Our starting design is a 64-residue minibinder, modelled with its first and fourth helices lying against a DUF5872 domain-containing protein from a viral metagenome. The structures and binding effects we will discuss all come from computation, not experiment.

Here is the target: MATRKQILRTYKSWRRNNPTTHQRTLQLKRCGKKCFLGSKKSFPICNAGSCKRSKGGIMSAYIRAREMTRRARDRTIEKHRAPYYYVIAKKAKTLLKRLFSSSRKTRKSRT

And here is the starting binder: LSDEELLEYFIAFVKIIAGEEGDDLAKKLLNDESAKKTLADYMSDPENREDFLDFLSIFVPGVQ

This is the structural model for those sequences.
């Protein structure tokens, strides 16, 4: 199981490496949609200046998407947006479960 | 999952969701014998409980 320290180190790294709006525009052009879990350049998951997805970025996207789902459901924002944010939270959760639960390479994936 | 492990996950969760105040809140929970009560109070709200359990399920198999 991941420890409190491992989880917090992952998140802290993202606070230092998250992309600005301009950097996200460059990432979309250079790296494509793999660096974003939302539409266009929303919900970034790659470190600034990189096409490499990070656990911290995916965790940040998860937290934000859960927050936005809740705000849509309680009508702080348009309620019809809840499914959109919920799907993003699910995508991020699936990625996080794989990244934190794996201690060895027990399955193969494309390089 | 022990009560101590559950509390460790809750402290991480609070630090992450509370933004700039998260460090202070997490520190208070680490030093406060009533942290179990704080967790119980948080989970008494169905939406808060859902958010925390979903977070926990990332790291702990079988939570959901």
């Amino acid at each position: 199981m991941a420890t409190r320290k491992q989880i917090l180190r992952t998140y802290k790294s993202w606070r230092r490496n998250n992309p600005t709006t301009h950097q996200r525009t460059l990432q979309l052009k250079r790296c494509g949609k793999k660096c974003f879990l939302g539409s266009k350049k929303s919900f970034p998951i790659c470190n600034a200046g990189s096409c490499k997805r990070s656990k911290g970025g995916i965790m940040s996207a998860y937290i934000r998407a859960r927050e936005m789902t809740r705000r849509a459901r309680d009508r702080t924002i348009e309620k019809h947006r809840a499914p959109y944010y919920y799907v993003i939270a699910k995508k991020a959760k699936t990625l996080l479960k794989r990244l934190f639960s794996s201690s060895r390479k027990t399955r193969k994936s494309r390089t | 999952l022990s009560d101590e492990e559950l509390l460790e996950y809750f402290i991480a969760f609070v630090k992450i969701i509370a933004g700039e105040e998260g460090d202070d809140l997490a520190k208070k929970l680490l030093n406060d014998e009533s942290a179990k009560k704080t967790l119980a109070d948080y989970m008494s709200d169905p939406e808060n409980r859902e958010d925390f359990l979903d977070f926990l399920s990332i790291f702990v198999p079988g939570v959901q």

On the binder's first helix, Glu8 pairs with the target's Arg4, while Tyr9, Ala12, Ile16 and Ile17 cover a patch made of the target's Ile7, Leu8, Tyr11 and Ile63. The fourth helix offers acidic side chains to the target's Arg66, Arg70 and Lys93, and nonpolar ones to its Tyr62, Leu96 and Phe100. Every mutation is in the binder, and each mutant is made from, and compared with, the best design so far.

Swap in p.Lys15Arg and p.Phe59Tyr, and the prediction is a weaker binder. The new arginine still touches the target's Leu8, but lies near its positively charged Lys12 and Arg15. The tyrosine keeps phenylalanine's partners, the target's Ala2, Ile7 and Phe100, while bringing a hydroxyl into nonpolar surroundings. Either could be the cost.

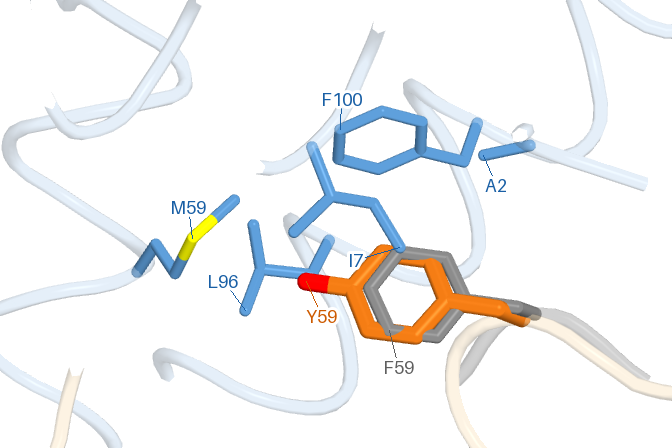
p.Phe59Tyr near the target's Ala2, Ile7 and Phe100, with the old side chain gray, the new one orange and target residues blue. In every panel, a dashed line is a polar contact in that particular model; the discussion ignores those that don't recur across predictions.

With p.Glu5Gln and p.Glu8Asp, the binder is predicted to hold the target more firmly. Position 5 only grazes the target's Met1, before and after, and the shorter acid at position 8 keeps the salt bridge to its Arg4. These contacts don't explain the gain, but both mutations go forward.

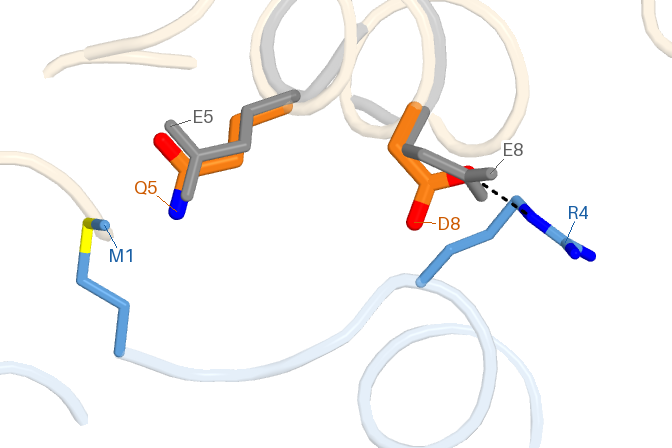
p.Glu8Asp and p.Glu5Gln beside the target's Met1 and Arg4.

For p.Glu47Ile with p.Ser57Lys, the computed effect on binding is strongly unfavorable, and the binder has no reliable placement. Its Glu47 had paired with the target's Arg70, and its Ser57 had hydrogen-bonded to the target's Lys93. We have removed an attraction and possibly added a repulsion.

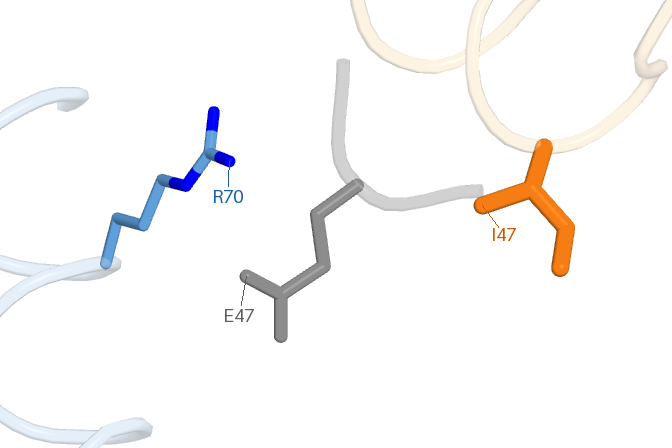
p.Glu47Ile, overlaid on the earlier pose, beside the target's Arg70.

Next is p.Pro61Gln, and the predicted call is much worse, with no trustworthy binding position. This loop proline had no lasting contact with the target, so contacts offer no explanation. Perhaps its rigid ring shapes the chain just beyond the fourth helix.

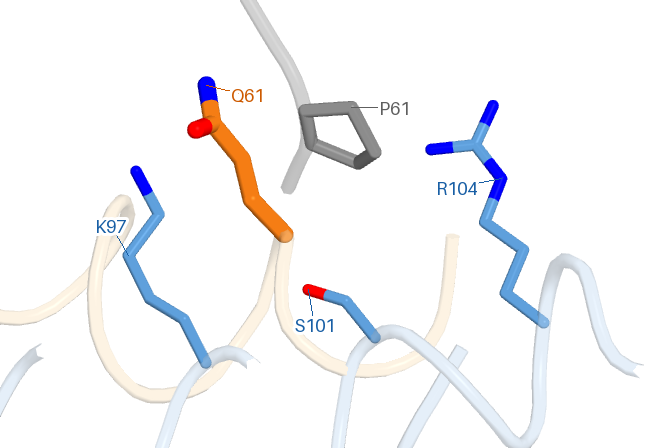
p.Pro61Gln, overlaid on the earlier pose, near the target's Lys97, Ser101 and Arg104.

The p.Ile58Glu mutant shows far poorer predicted binding, and the model cannot place it with confidence. The isoleucine had nestled against the target's Tyr62 and Leu96. Although the target is rich in positive charge, this spot seems to need a nonpolar side chain.

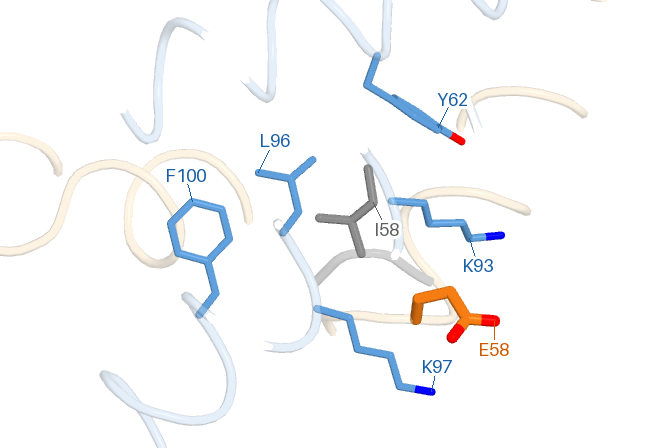
p.Ile58Glu among the target's Tyr62, Lys93, Leu96, Lys97 and Phe100.

The mutant with p.Glu21Val and p.Asp45Asn is predicted to be a stronger binder than the best design so far. Position 21 has no persistent target contact in either form, and loop position 45 just brushes the target's Arg70. The contacts leave the gain unexplained. We keep both mutations.

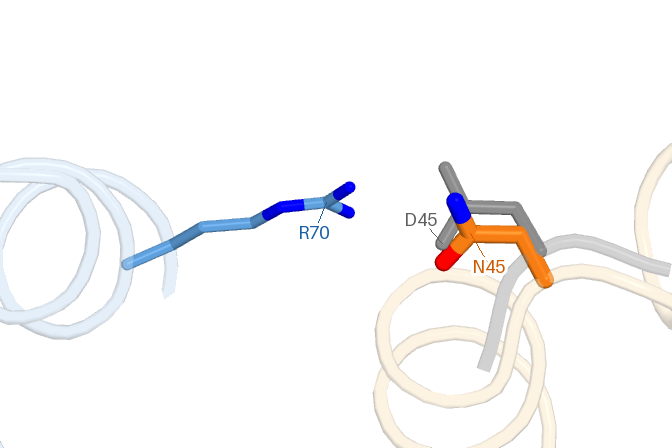
p.Asp45Asn near the target's Arg70.

Swap in p.Glu47Leu and p.Asn48Tyr, and modelled binding ends up about the same. Leucine gives up the salt bridge to the target's Arg70, and tyrosine lies against that arginine where asparagine had hydrogen-bonded. Packing may compensate, so the bridge looks dispensable in this setting. We keep neither mutation.

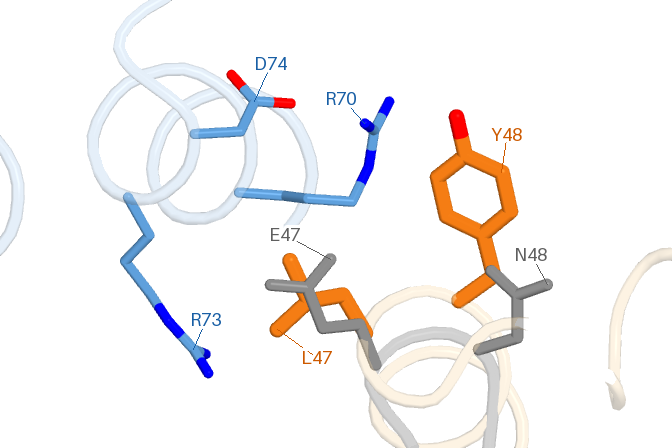
p.Asn48Tyr and p.Glu47Leu near the target's Arg70, Arg73 and Asp74.

With p.Lys37Arg, the binder is expected to hold the target more firmly. Neither side chain at this third-helix position stays in touch with the target. Elsewhere, the binder's Phe13 and Ile17 gain contact with the target's Ile63, while its Ile16 leaves the target's Leu8 and its Glu50 loses a salt bridge to the target's Arg73. The benefit is presumably indirect, and the mutation stays.

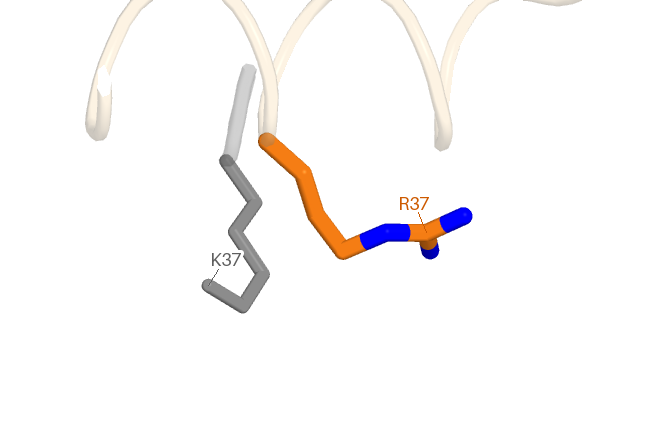
p.Lys37Arg, with the old binder overlaid on the new pose and no target residue close enough to draw.

For p.Tyr9Ala with p.Gly19Lys, the predicted effect is strongly unfavorable, with no dependable complex. The tyrosine had hydrogen-bonded to the backbone of the target's Ala2 and rested on its Ile7, and alanine lacks both the hydroxyl and the ring. The glycine's backbone had bonded to the target's Arg15, an awkward neighbor for a lysine.

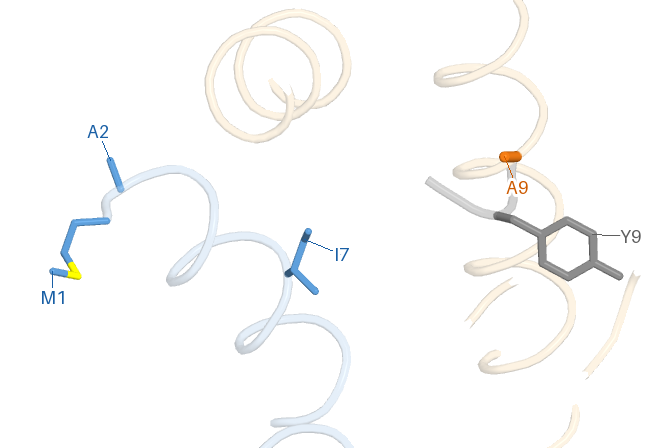
p.Tyr9Ala beside the target's Met1, Ala2 and Ile7.

For p.Val21Tyr with p.Ser57Tyr, the predicted call is much worse. The binder's Val21 by now rests on the target's Glu67, and tyrosine there also reaches the target's Ile63. At position 57, a hydrogen bond to the target's Lys93 gives way to contact with its Lys97. The binder's Glu20 also loses its backbone bond to the target's Arg64. The bulky rings may disturb the fit.

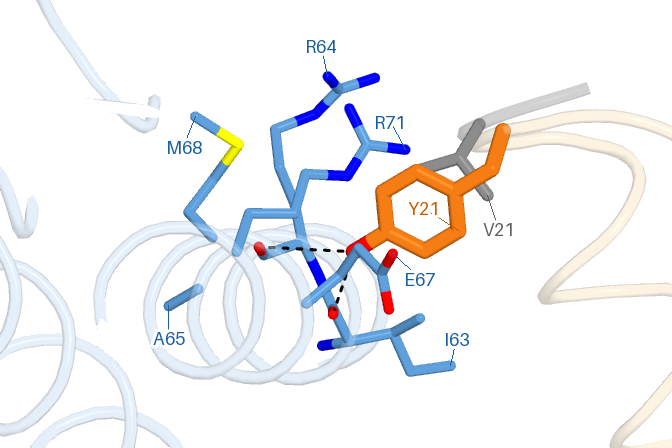
p.Val21Tyr near the target's Ile63, Arg64 and Glu67.

The mutant with p.Asp8Glu and p.Asn48Asp shows far poorer predicted binding, and the binder shifts on the target. The longer acid at position 8 loses the salt bridge and hardly meets the target's Arg4. Position 48 trades its hydrogen bond to the target's Arg70 for a salt bridge to its Arg73. That new pairing may favor a poorer placement overall.

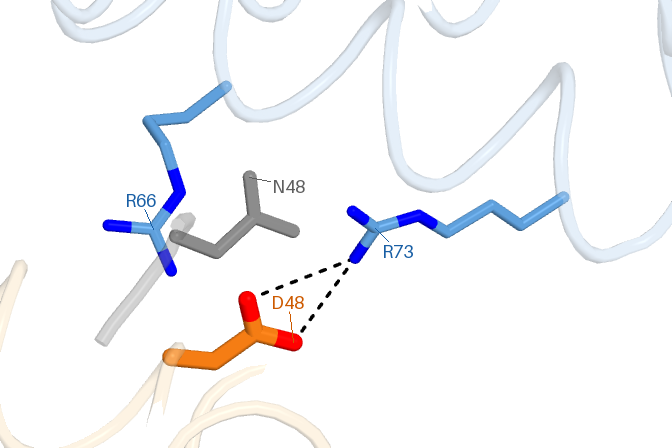
p.Asn48Asp near the target's Arg66 and Arg73, with the old binder overlaid on the new pose.

The mutant with p.Lys15Val and p.Asp54Tyr is predicted to be a far weaker binder, and its position is uncertain. The lysine had touched the target's Leu8, close to the like charge of its Arg4. The aspartate had bridged the target's Arg66 and Lys93 and hydrogen-bonded to its Tyr62. Losing that network is the likelier cause, though we cannot separate the mutations.

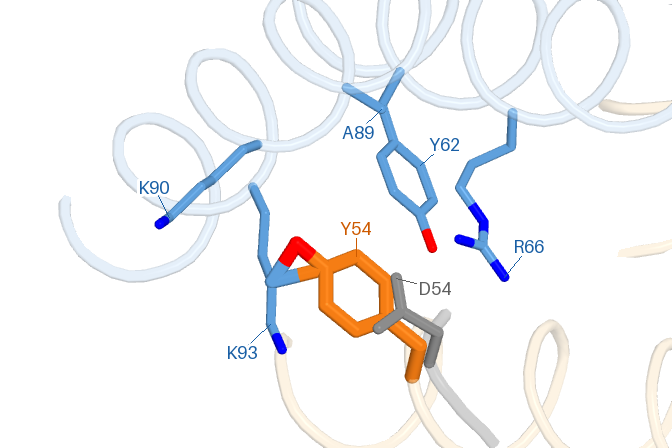
p.Asp54Tyr among the target's Tyr62, Arg66 and Lys93.

Swap in p.Gly19Ala and p.Phe55Gly, and we get a much weaker predicted binder with no convincing placement. The binder's Gly19 had bonded through its backbone to the target's Arg15. Its Phe55 had met the target's Tyr62 through both packing and a backbone hydrogen bond. Glycine removes that ring and tends to loosen a helix.

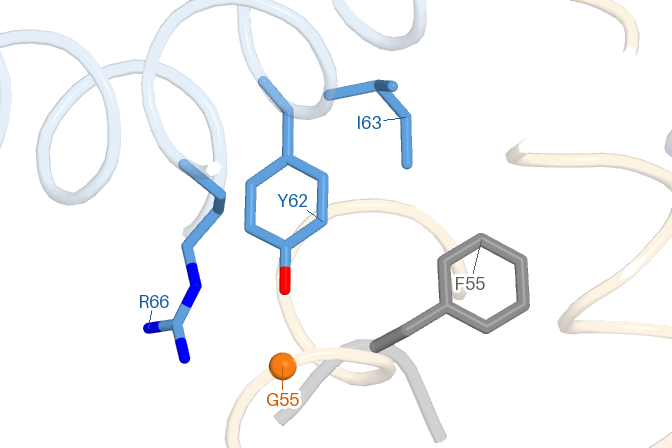
p.Phe55Gly, overlaid on the earlier pose, near the target's Tyr62, Ile63 and Arg66.

With p.Phe55Leu and p.Phe59Leu, the binder is predicted to hold the target far less firmly, in no well-defined position. The first ring had lain against the target's Tyr62, the second against its Ile7 and Phe100. Leucine is still nonpolar, so size or aromatic shape probably matters at one or both sites.

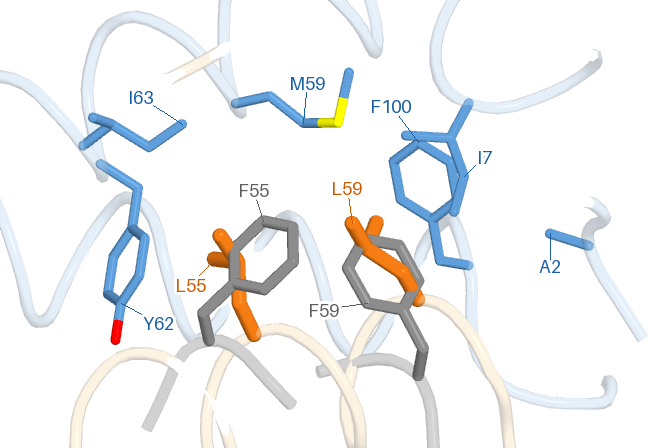
p.Phe59Leu and p.Phe55Leu near the target's Ile7, Tyr62 and Phe100.

For p.Asp8Ile with p.Glu47Asp, the computed effect is unfavorable. The new side chains still touch the target's Arg4 and Arg70 respectively, but neither forms a salt bridge. Isoleucine has no charge, and the aspartate may be too short to pair well.

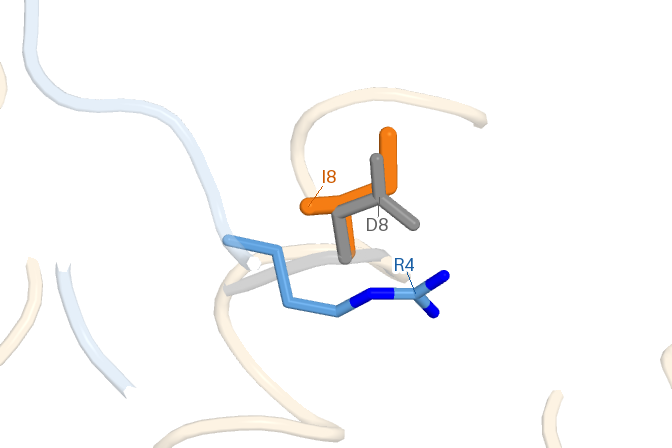
p.Asp8Ile beside the target's Arg4.

For p.Gly19Tyr with p.Phe55Val, the predicted call is much worse, and the modelled complex is unreliable. A bulky ring may crowd the spot where the glycine's backbone met the target's Arg15. Valine, meanwhile, offers the target's Tyr62 much less surface than phenylalanine did.

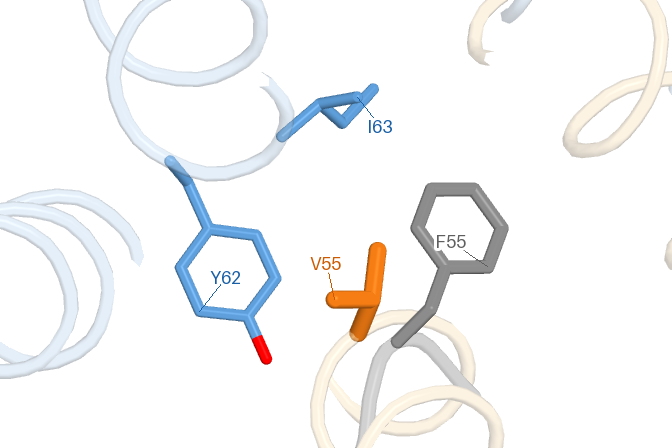
p.Phe55Val near the target's Tyr62 and Ile63.

The mutant with p.Asp54Ala and p.Phe59Ser shows far poorer predicted binding and cannot be placed reliably. Alanine cannot replace the salt bridges to the target's Arg66 and Lys93, and serine is small and polar where a ring had covered its Ile7 and Phe100. Either loss might be enough.

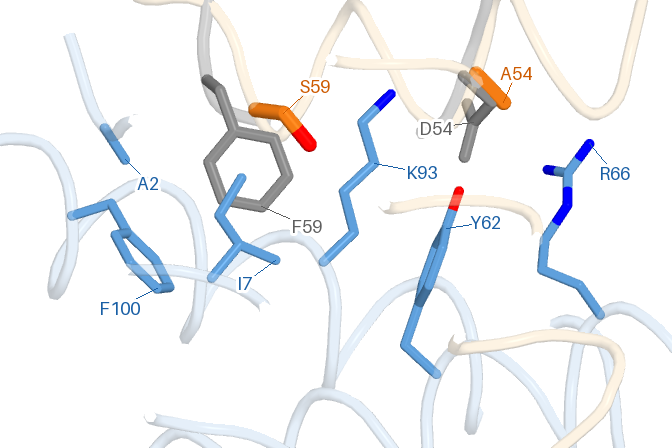
p.Asp54Ala and p.Phe59Ser, overlaid on the earlier pose, near the target's Ile7, Tyr62, Arg66, Lys93 and Phe100.

The p.Ile58Gln mutant is predicted to be a far weaker binder than the best design so far, with no clear binding position. The isoleucine had fitted against the target's Tyr62, Lys93 and Leu96. Neutral glutamine fares badly just as glutamate did, which points to lost nonpolar packing rather than charge alone.

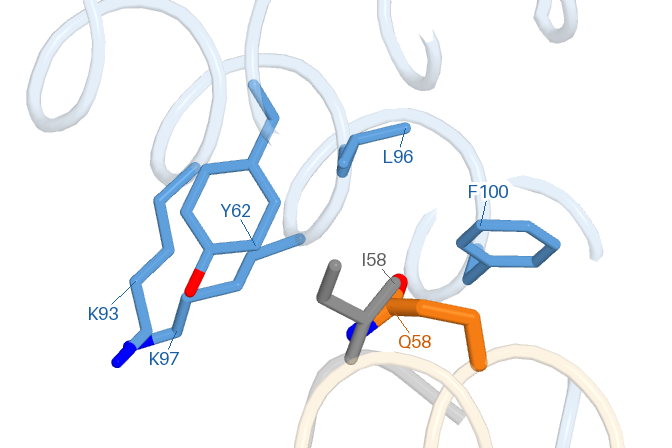
p.Ile58Gln among the target's Tyr62, Lys93, Leu96, Lys97 and Phe100.

Swap in p.Lys15Glu and p.Val21Glu, and the prediction is a much weaker binder, sitting in a different pose. Position 15 leaves the target's Leu8 to hydrogen-bond with its Tyr62 and form a salt bridge with its Lys93. Position 21 loses contact with the target's Glu67, which could repel an acid. The new bonds evidently don't make up for the original arrangement.

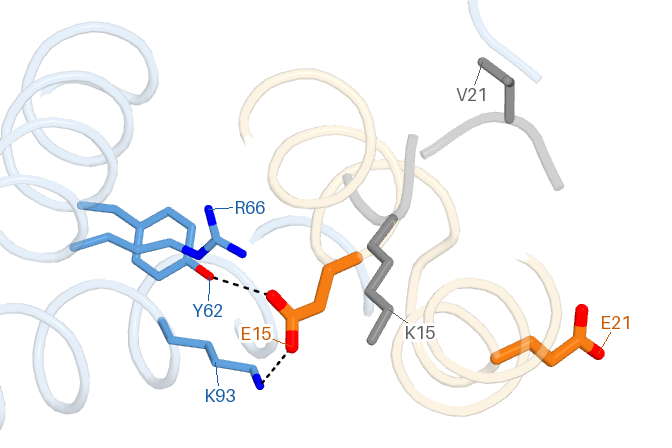
p.Lys15Glu and p.Val21Glu, with the old binder overlaid on the new pose and the target's Tyr62, Arg66 and Lys93 drawn.

So the best design overall carries p.Glu5Gln, p.Glu8Asp, p.Glu21Val, p.Lys37Arg and p.Asp45Asn. It is predicted to bind far better than the start, with a confidently modelled interface.

Here is its sequence: LSDEQLLDYFIAFVKIIAGEVGDDLAKKLLNDESAKRTLADYMSNPENREDFLDFLSIFVPGVQ

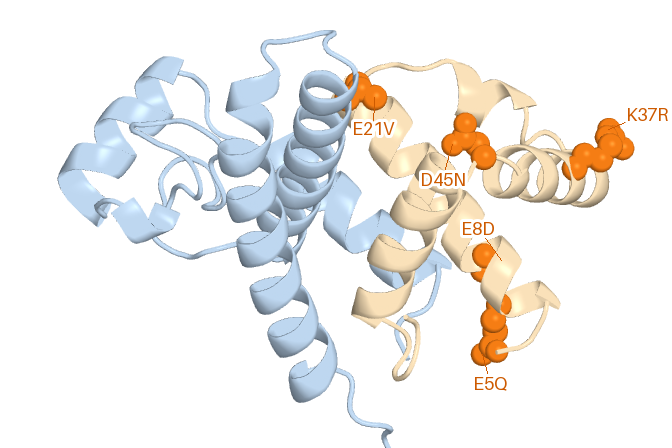
The final complex, with the target pale blue, the binder pale orange and the changed side chains as orange spheres.

What does this target want? The predictions favor nonpolar packing flanked by well-placed acids. On the binder's fourth helix, that means Ile58 against the target's Tyr62 and Leu96, the clearest single case. Paired mutations also support phenylalanines at 55 and 59, facing the target's Tyr62, Ile7 and Phe100, and Asp54 between its Arg66 and Lys93. The binder's Glu47, Asn48 and Asp51 meet the target's Arg70, with some latitude at 47 and 48.

On the first helix, the predictions favor Asp8 for the target's Arg4, Tyr9 for its Ala2 and Ile7, and glycine at 19. In the final model, the binder's Phe13, Ile16 and Ile17 cover the target's Ile63, and its Glu20 bonds to the target's Tyr11, Ser60 and Arg64, though none of these was mutated.

The predictions argue against polar residues at 58 and replacing the binder's Pro61, and, less directly, against smaller side chains at 55 and 59 or long ones at 57. And although this target is strongly basic, they favor keeping acids where they already pair well over simply adding more.